# Minibinder variants against the Enterobacterales head decoration protein

Target sequence: MTTQIGQFIPVNLFAGEMYRSTKGVNLLAGQVYPVGSVIALNADKKGVLADSSGDTLTFYGVLSEEVDATEEDKVSIVYLTGEFNRRALVFGGADTADQYEEIARTQGIFFLDTEANWNE

Starting binder sequence: SEELYRELSDLKEFLDDEMPYFQRGKAKRSVLEKMENILRSLKQKVDAWKKIDPDVYDDARQKYTLLRIQLQDMDFLFYHQ

All structures and outcomes here are computed predictions, untested by experiment.

## L39Y and H80R

Binder Leu39, in helix 2, has no steady target contact, while His80, in helix 3, hydrogen-bonds to target Glu17. The predicted verdict is a severely impaired binder, and the starting design remains the parent sequence. No reliable pose emerges, so contacts cannot explain the loss, though tyrosine may be too bulky at 39.

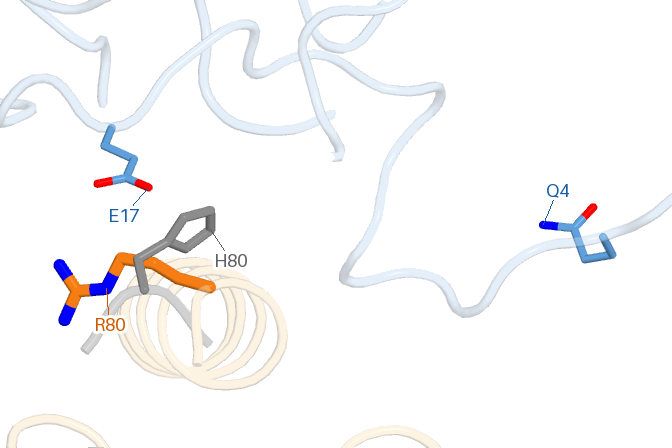
H80R beside target Gln4 and Glu17, with the old side chain gray, the new one orange and target residues blue. Each close-up shows one of several predicted models, with close polar atoms joined by dashes; some don't hold up in repeat predictions, and the text doesn't count them.

## K50R, R61A and L66P

Binder Lys50 and Arg61 form salt bridges with target Asp68 and Glu65, respectively, and Leu66 rests on target Ile77. Predicted binding is far weaker than the parent's, and the mutant is dropped. It cannot be placed confidently, plausibly because alanine removes a charge pair and proline disrupts helix 3.

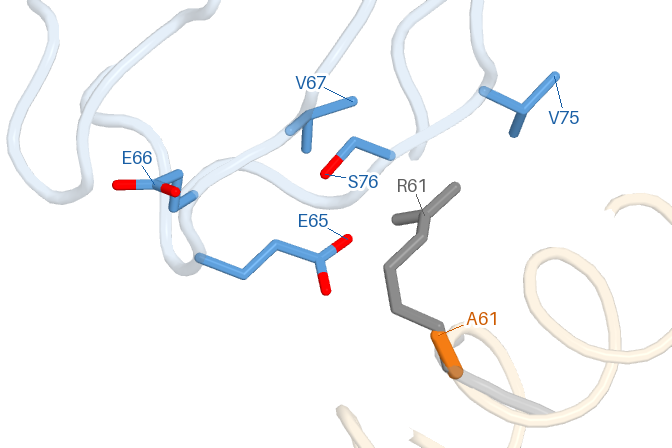
R61A, overlaid on the parent's pose, near target Glu65 and Val75.

## Q72E, D75Q and F76M

Binder Gln72 lies against target Phe14; Asp75 and Phe76 have no steady partners. Modelled association is strongly favored over the parent's, and this mutant becomes the parent sequence. Glu72 keeps the Phe14 contact, Gln75 and Met76 reach target Ile5, and Met76 also meets target Glu17. Binder Glu36 and Arg68 pick up target Gln7, Phe8 and Ile9 between them. Engaging this N-terminal loop probably explains the gain, though no single change can be credited.

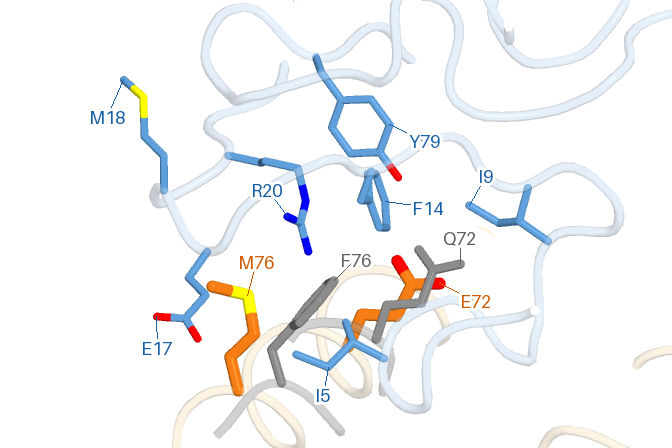
Q72E and F76M near target Ile5, Phe14 and Glu17.

## R40T and Q62I

Binder Arg40 hydrogen-bonds to target Gln7, and Gln62 touches target Val75. In a word, the prediction is better, and both changes carry forward. Ile62 covers target Val75 and Ser76, while Thr40 only grazes target Phe8. Hydrogen bonds from binder positions 36 and 40 to Gln7 disappear, so a branched hydrophobic side chain against the strand may be the benefit.

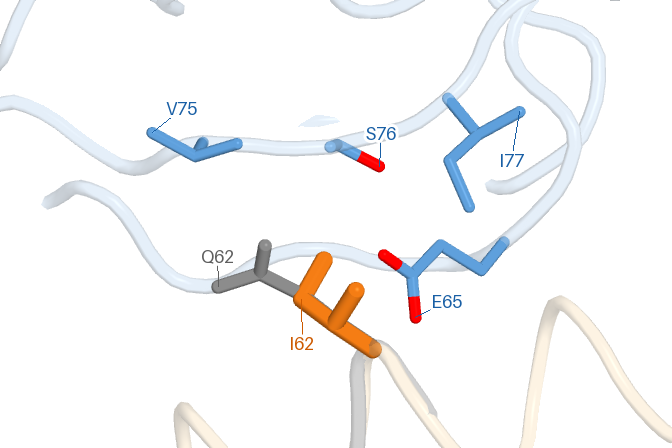
Q62I against target Val75, Ser76 and Ile77.

## K50Y, D58L and E72K

Binder Lys50 and Asp58 pair with target Asp68 and Lys74, and binder Glu72 contacts target Phe14. The changes seem to diminish predicted affinity sharply and are discarded. No dependable pose remains. Removing both salt bridges is a likely cause, and the charge reversal at 72 may contribute.

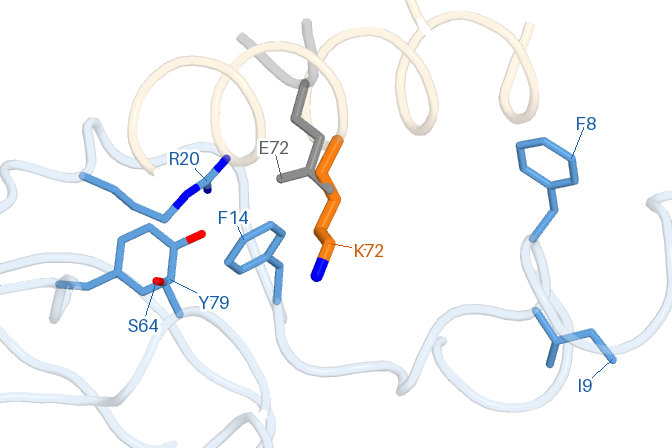
E72K near target Phe14 and Arg20.

## R61L and I69K

Binder Arg61 holds target Glu65 and the Val75 backbone, while Ile69 sits on target Thr22 and Tyr79. The computed verdict is a badly impaired binder, so the parent stays. The model finds no convincing placement. Leucine cannot make arginine's polar bonds, and lysine would probably bury a charge.

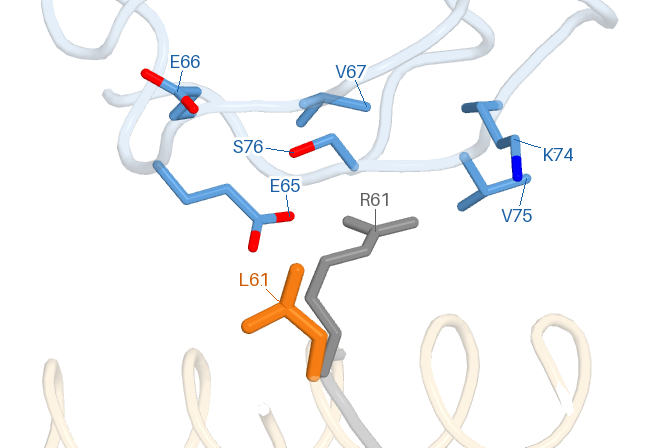
R61L, overlaid on the parent's pose, near target Glu65 and Val75.

## E36Y, I69R and Q75M

Binder Glu36 touches target Phe8, Ile69 touches target Thr22 and Tyr79, and Gln75 touches target Ile5. Binding is predicted to be much weaker than for the parent, which is retained. The pose is unresolved. A long, charged residue at 69 is again a suspect, although it is not tested alone.

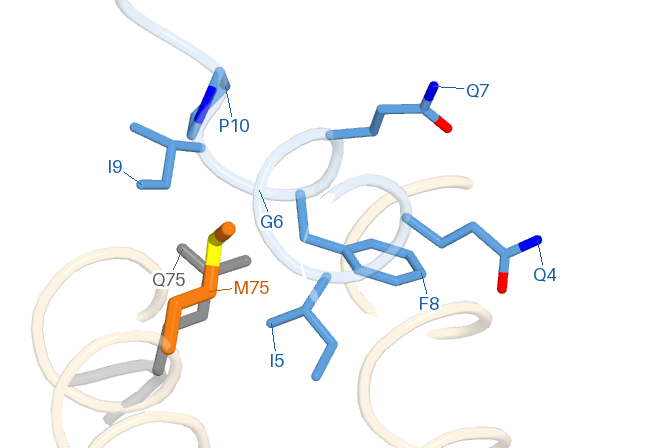
Q75M beside target Ile5, Gly6 and Phe8.

## E36Q, R61F and Q75F

Binder Glu36 and Gln75 lie on target Phe8 and Ile5, and Arg61 bridges to target Glu65. Modelled association is heavily disfavored, and nothing is kept. Gln36 and Phe75 spread over the target's N-terminal loop, but Phe61 merely leans on target Glu65 and Val67, and binder Thr65 loses its hold on Glu65. Extra loop contact apparently cannot replace arginine's salt bridge and backbone hydrogen bond.

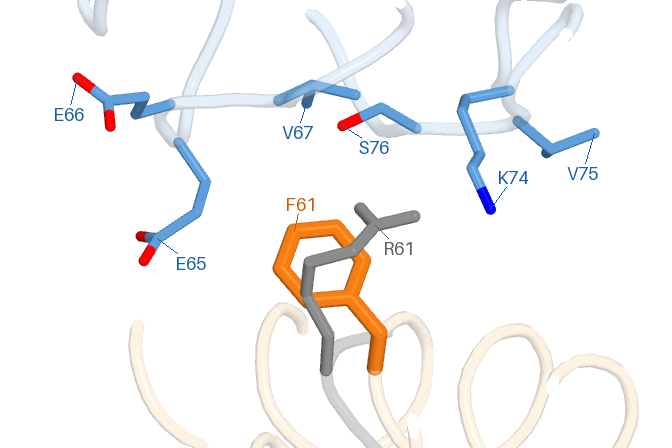
R61F near target Glu65, Val67 and Val75.

## I62L, Y64L and T65I

Binder Ile62 covers target Val75 and Ser76, Tyr64 brushes target Phe8, and Thr65 hydrogen-bonds to target Glu65 while touching Ile77. The prediction is much worse, leaving the parent in place. Leu64 settles on Phe8, but Leu62 loses Ser76, and Ile65 gives up Ile77 and the hydrogen bond while meeting target Ser64. Added bulk at 65 or altered branching at 62 may spoil the fit.

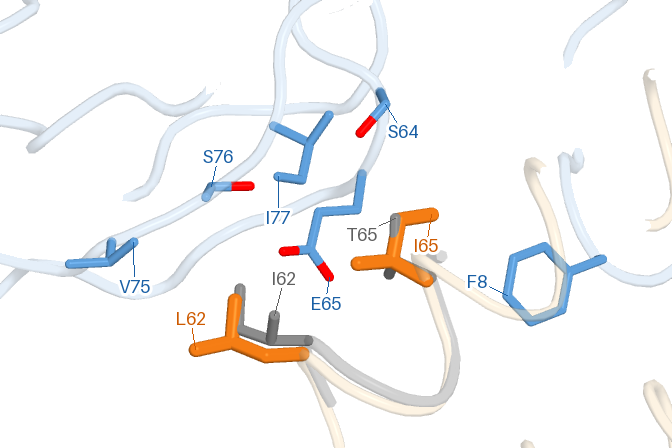
T65I and I62L near target Glu65, Val75 and Ile77.

## E36N, Q75V and H80R

Binder Glu36, Gln75 and His80 contact target Phe8, Ile5 and Glu17, respectively. The changes seem to leave predicted affinity intact and are not adopted. Each position keeps its partner, with Arg80 bonding to the Glu17 backbone. Loop contacts elsewhere are both gained and lost, perhaps cancelling out.

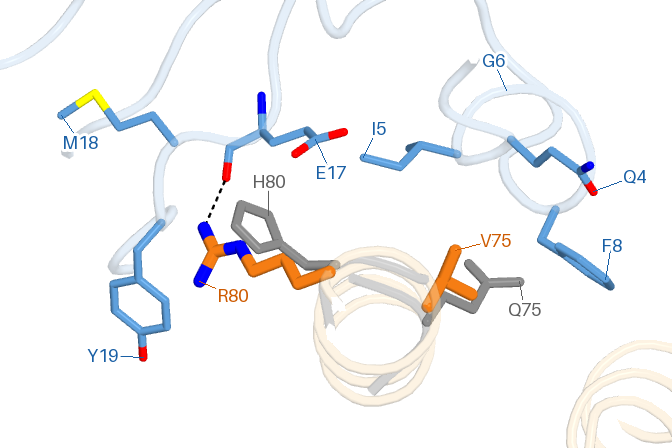
Q75V and H80R near target Ile5, Phe8 and Glu17.

## E36Q, L66V and M76L

Binder Glu36, Leu66 and Met76 rest on target Phe8, Ile77 and Glu17, respectively. The predicted verdict is an equivalent binder, and the parent stands. Gln36 lets go and Val66 scarcely reaches Ile77, but Leu76 adds target Tyr19. Binder Ile69 now meets Ile77, possibly compensating for the shorter valine.

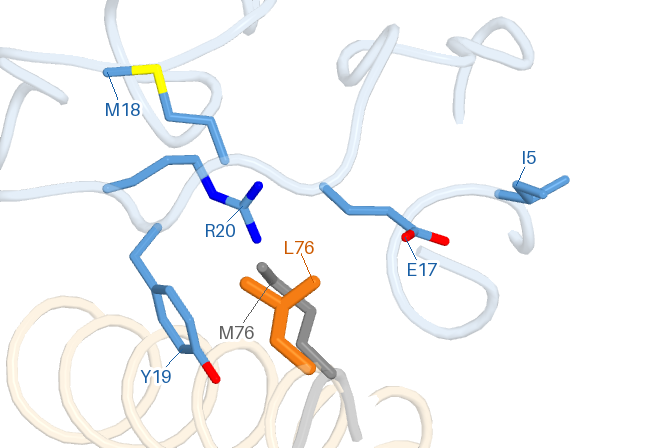
M76L near target Glu17 and Tyr19.

## E36M, R61Y and E72R

Binder Glu36 and Glu72 touch target Phe8 and Phe14, and Arg61 pairs with target Glu65. Computed binding is far weaker, and the mutant is set aside. There is no trustworthy pose to inspect, but the loss matches every other mutant lacking Arg61. A positive charge at 72 may compound it.

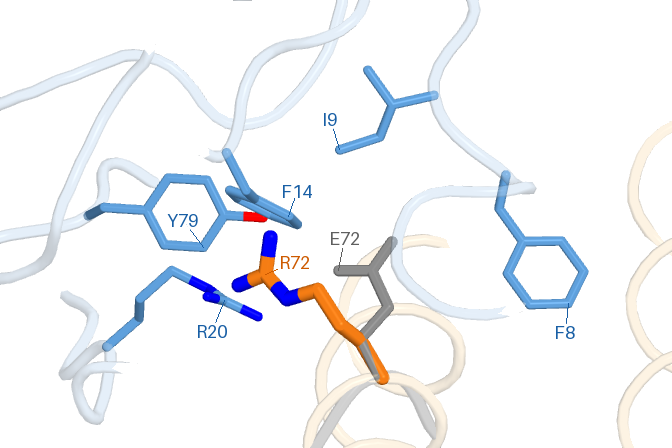
E72R, overlaid on the parent's pose, near target Phe14 and Arg20.

## Y64F, Q75I and M76V

Binder Tyr64 skims target Phe8, while Gln75 and Met76 meet target Ile5 and Glu17. Predicted association is on par with the parent, which is kept. Phe64 sits more fully on Phe8, and Ile75 and Val76 retain their partners, suggesting tolerant positions.

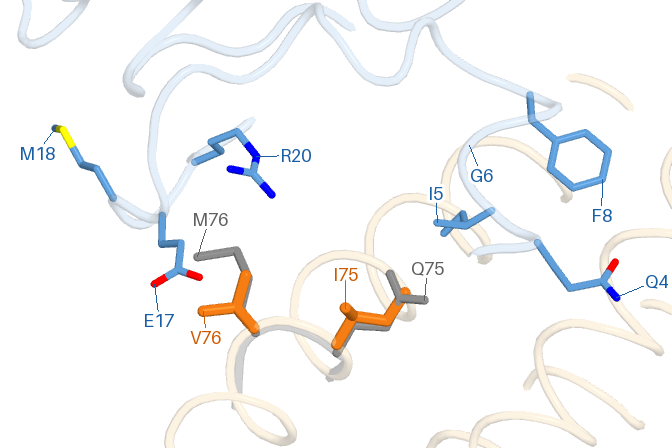
M76V and Q75I near target Ile5 and Glu17.

## L39T, I62V and Y79R

In this parent, binder Leu39 contacts target Phe8, Ile62 covers target Val75 and Ser76, and binder Tyr79 touches target Ile5. The prediction is better, and the mutant becomes the parent sequence. Thr39 keeps Phe8, Val62 shifts to target Ile77, and Arg79 forms a salt bridge with target Glu17. Binder Gln75 trades Ile5 for a hydrogen bond to the target Gly6 backbone. The new charge pair is a plausible contributor, though not isolated.

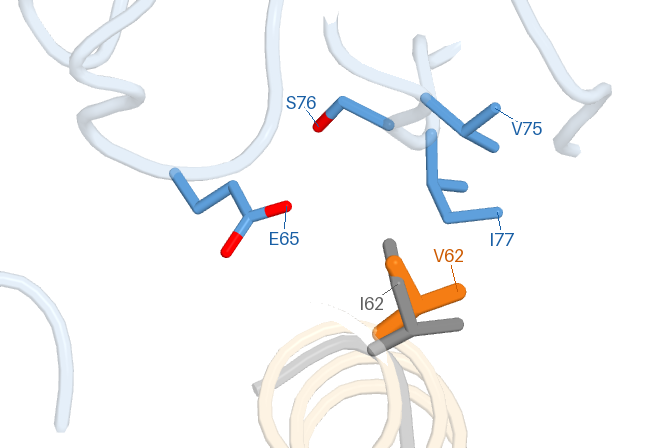
I62V beside target Val75, Ser76 and Ile77.

## T40R and T65V

Binder Thr40 grazes target Phe8, and Thr65 hydrogen-bonds to target Glu65. Modelled affinity seems unchanged, and neither change is kept. Arg40 stays marginal, while Val65 preserves the packing against target Glu65 and Ile77. Shape at binder position 65 therefore appears to matter more than the hydroxyl.

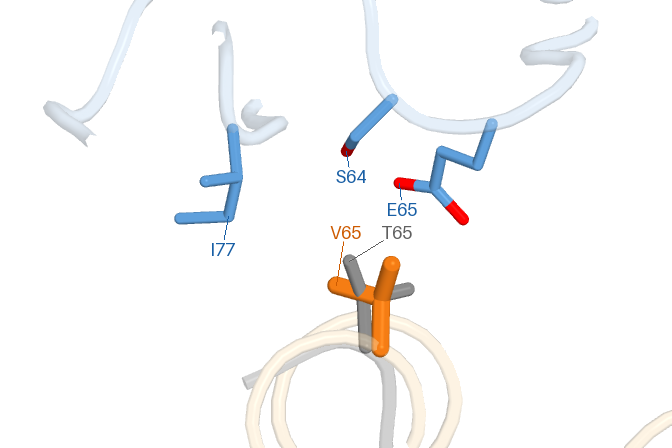
T65V near target Ser64, Glu65 and Ile77.

## T39V, L71V and E72F

Binder Thr39 and Leu71 lie against target Phe8, and binder Glu72 lightly contacts a patch including target Phe14 and Arg20. The predicted verdict is an impaired binder, so the parent remains. Phe72 rests on Phe14, but neither valine holds the target, and binder Glu36 and Arg68 also release Phe8. Loosening the grip on that ring probably accounts for the decline.

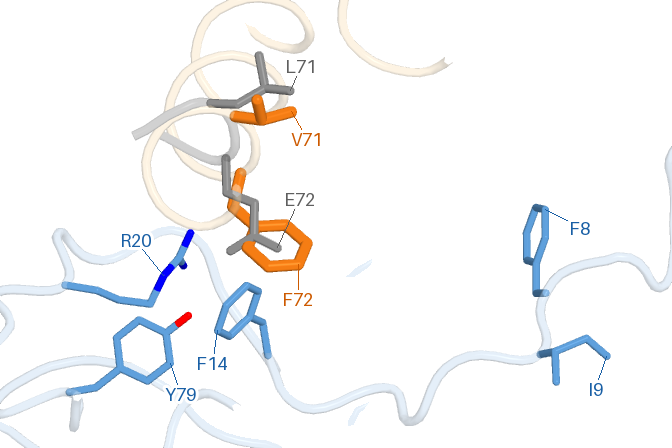
E72F and L71V near target Phe8 and Phe14.

## R68K and M76E

Binder Arg68 lies along target Phe8 and Ile9 and hydrogen-bonds to the Ser64 backbone; Met76 touches target Glu17. Predicted binding is weaker, and the changes are dropped. Lys68 makes no steady contact, perhaps for lack of arginine's reach and flat guanidinium group. Glu76 gains a salt bridge with target Arg20 but sits near Glu17, where repulsion may offset it.

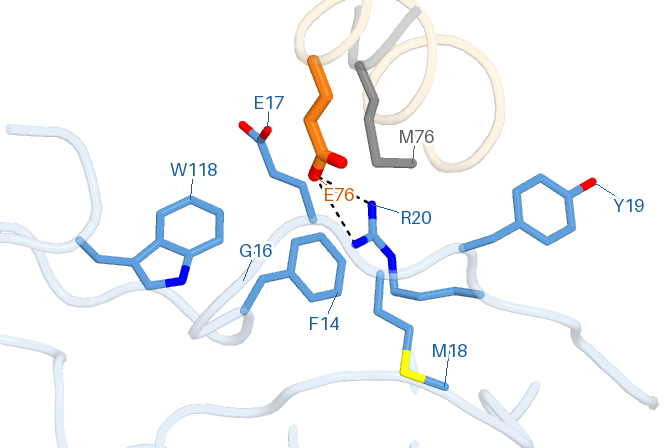
M76E near target Glu17 and Arg20.

## The resulting design

The L39T, I62V and Y79R mutant ranks best overall, with predicted binding far better than the start. It also inherits R40T, Q72E, D75Q and F76M.

Final sequence: SEELYRELSDLKEFLDDEMPYFQRGKAKRSVLEKMENITTSLKQKVDAWKKIDPDVYDDARVKYTLLRIQLEDMQMLFRHQ

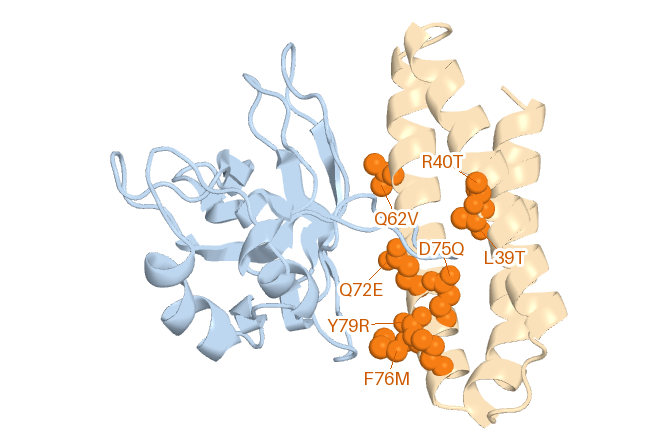
The final complex, with the target pale blue, the binder pale orange and side chains that differ from the start as orange spheres.

## What this target wants

The predictions favor an interface carried by binder helix 3, though every mutant combines changes, so individual roles are inferred. They favor arginine at 61 for target Glu65 and the Val75 backbone, arginine at 68 for target Phe8, Ile9 and Ser64, and hydrophobic isoleucine at 69 for target Thr22 and Tyr79. Against the target's Val75 to Ile77 strand, they prefer valine or isoleucine at binder position 62 and compact threonine or valine at 65.

Around this core, the best model pairs binder Lys50, Asp58 and Arg79 with target Asp68, Lys74 and Glu17, and keeps binder Thr39 and Leu71 on target Phe8. Binder positions 36, 40, 75, 76 and 80 accept some variety.

The predictions disfavor mutants that replace Arg61 or Arg68, remove the outer salt bridges, put positive charge at 69 or 72, add bulk at 39 or 65, or place proline in helix 3.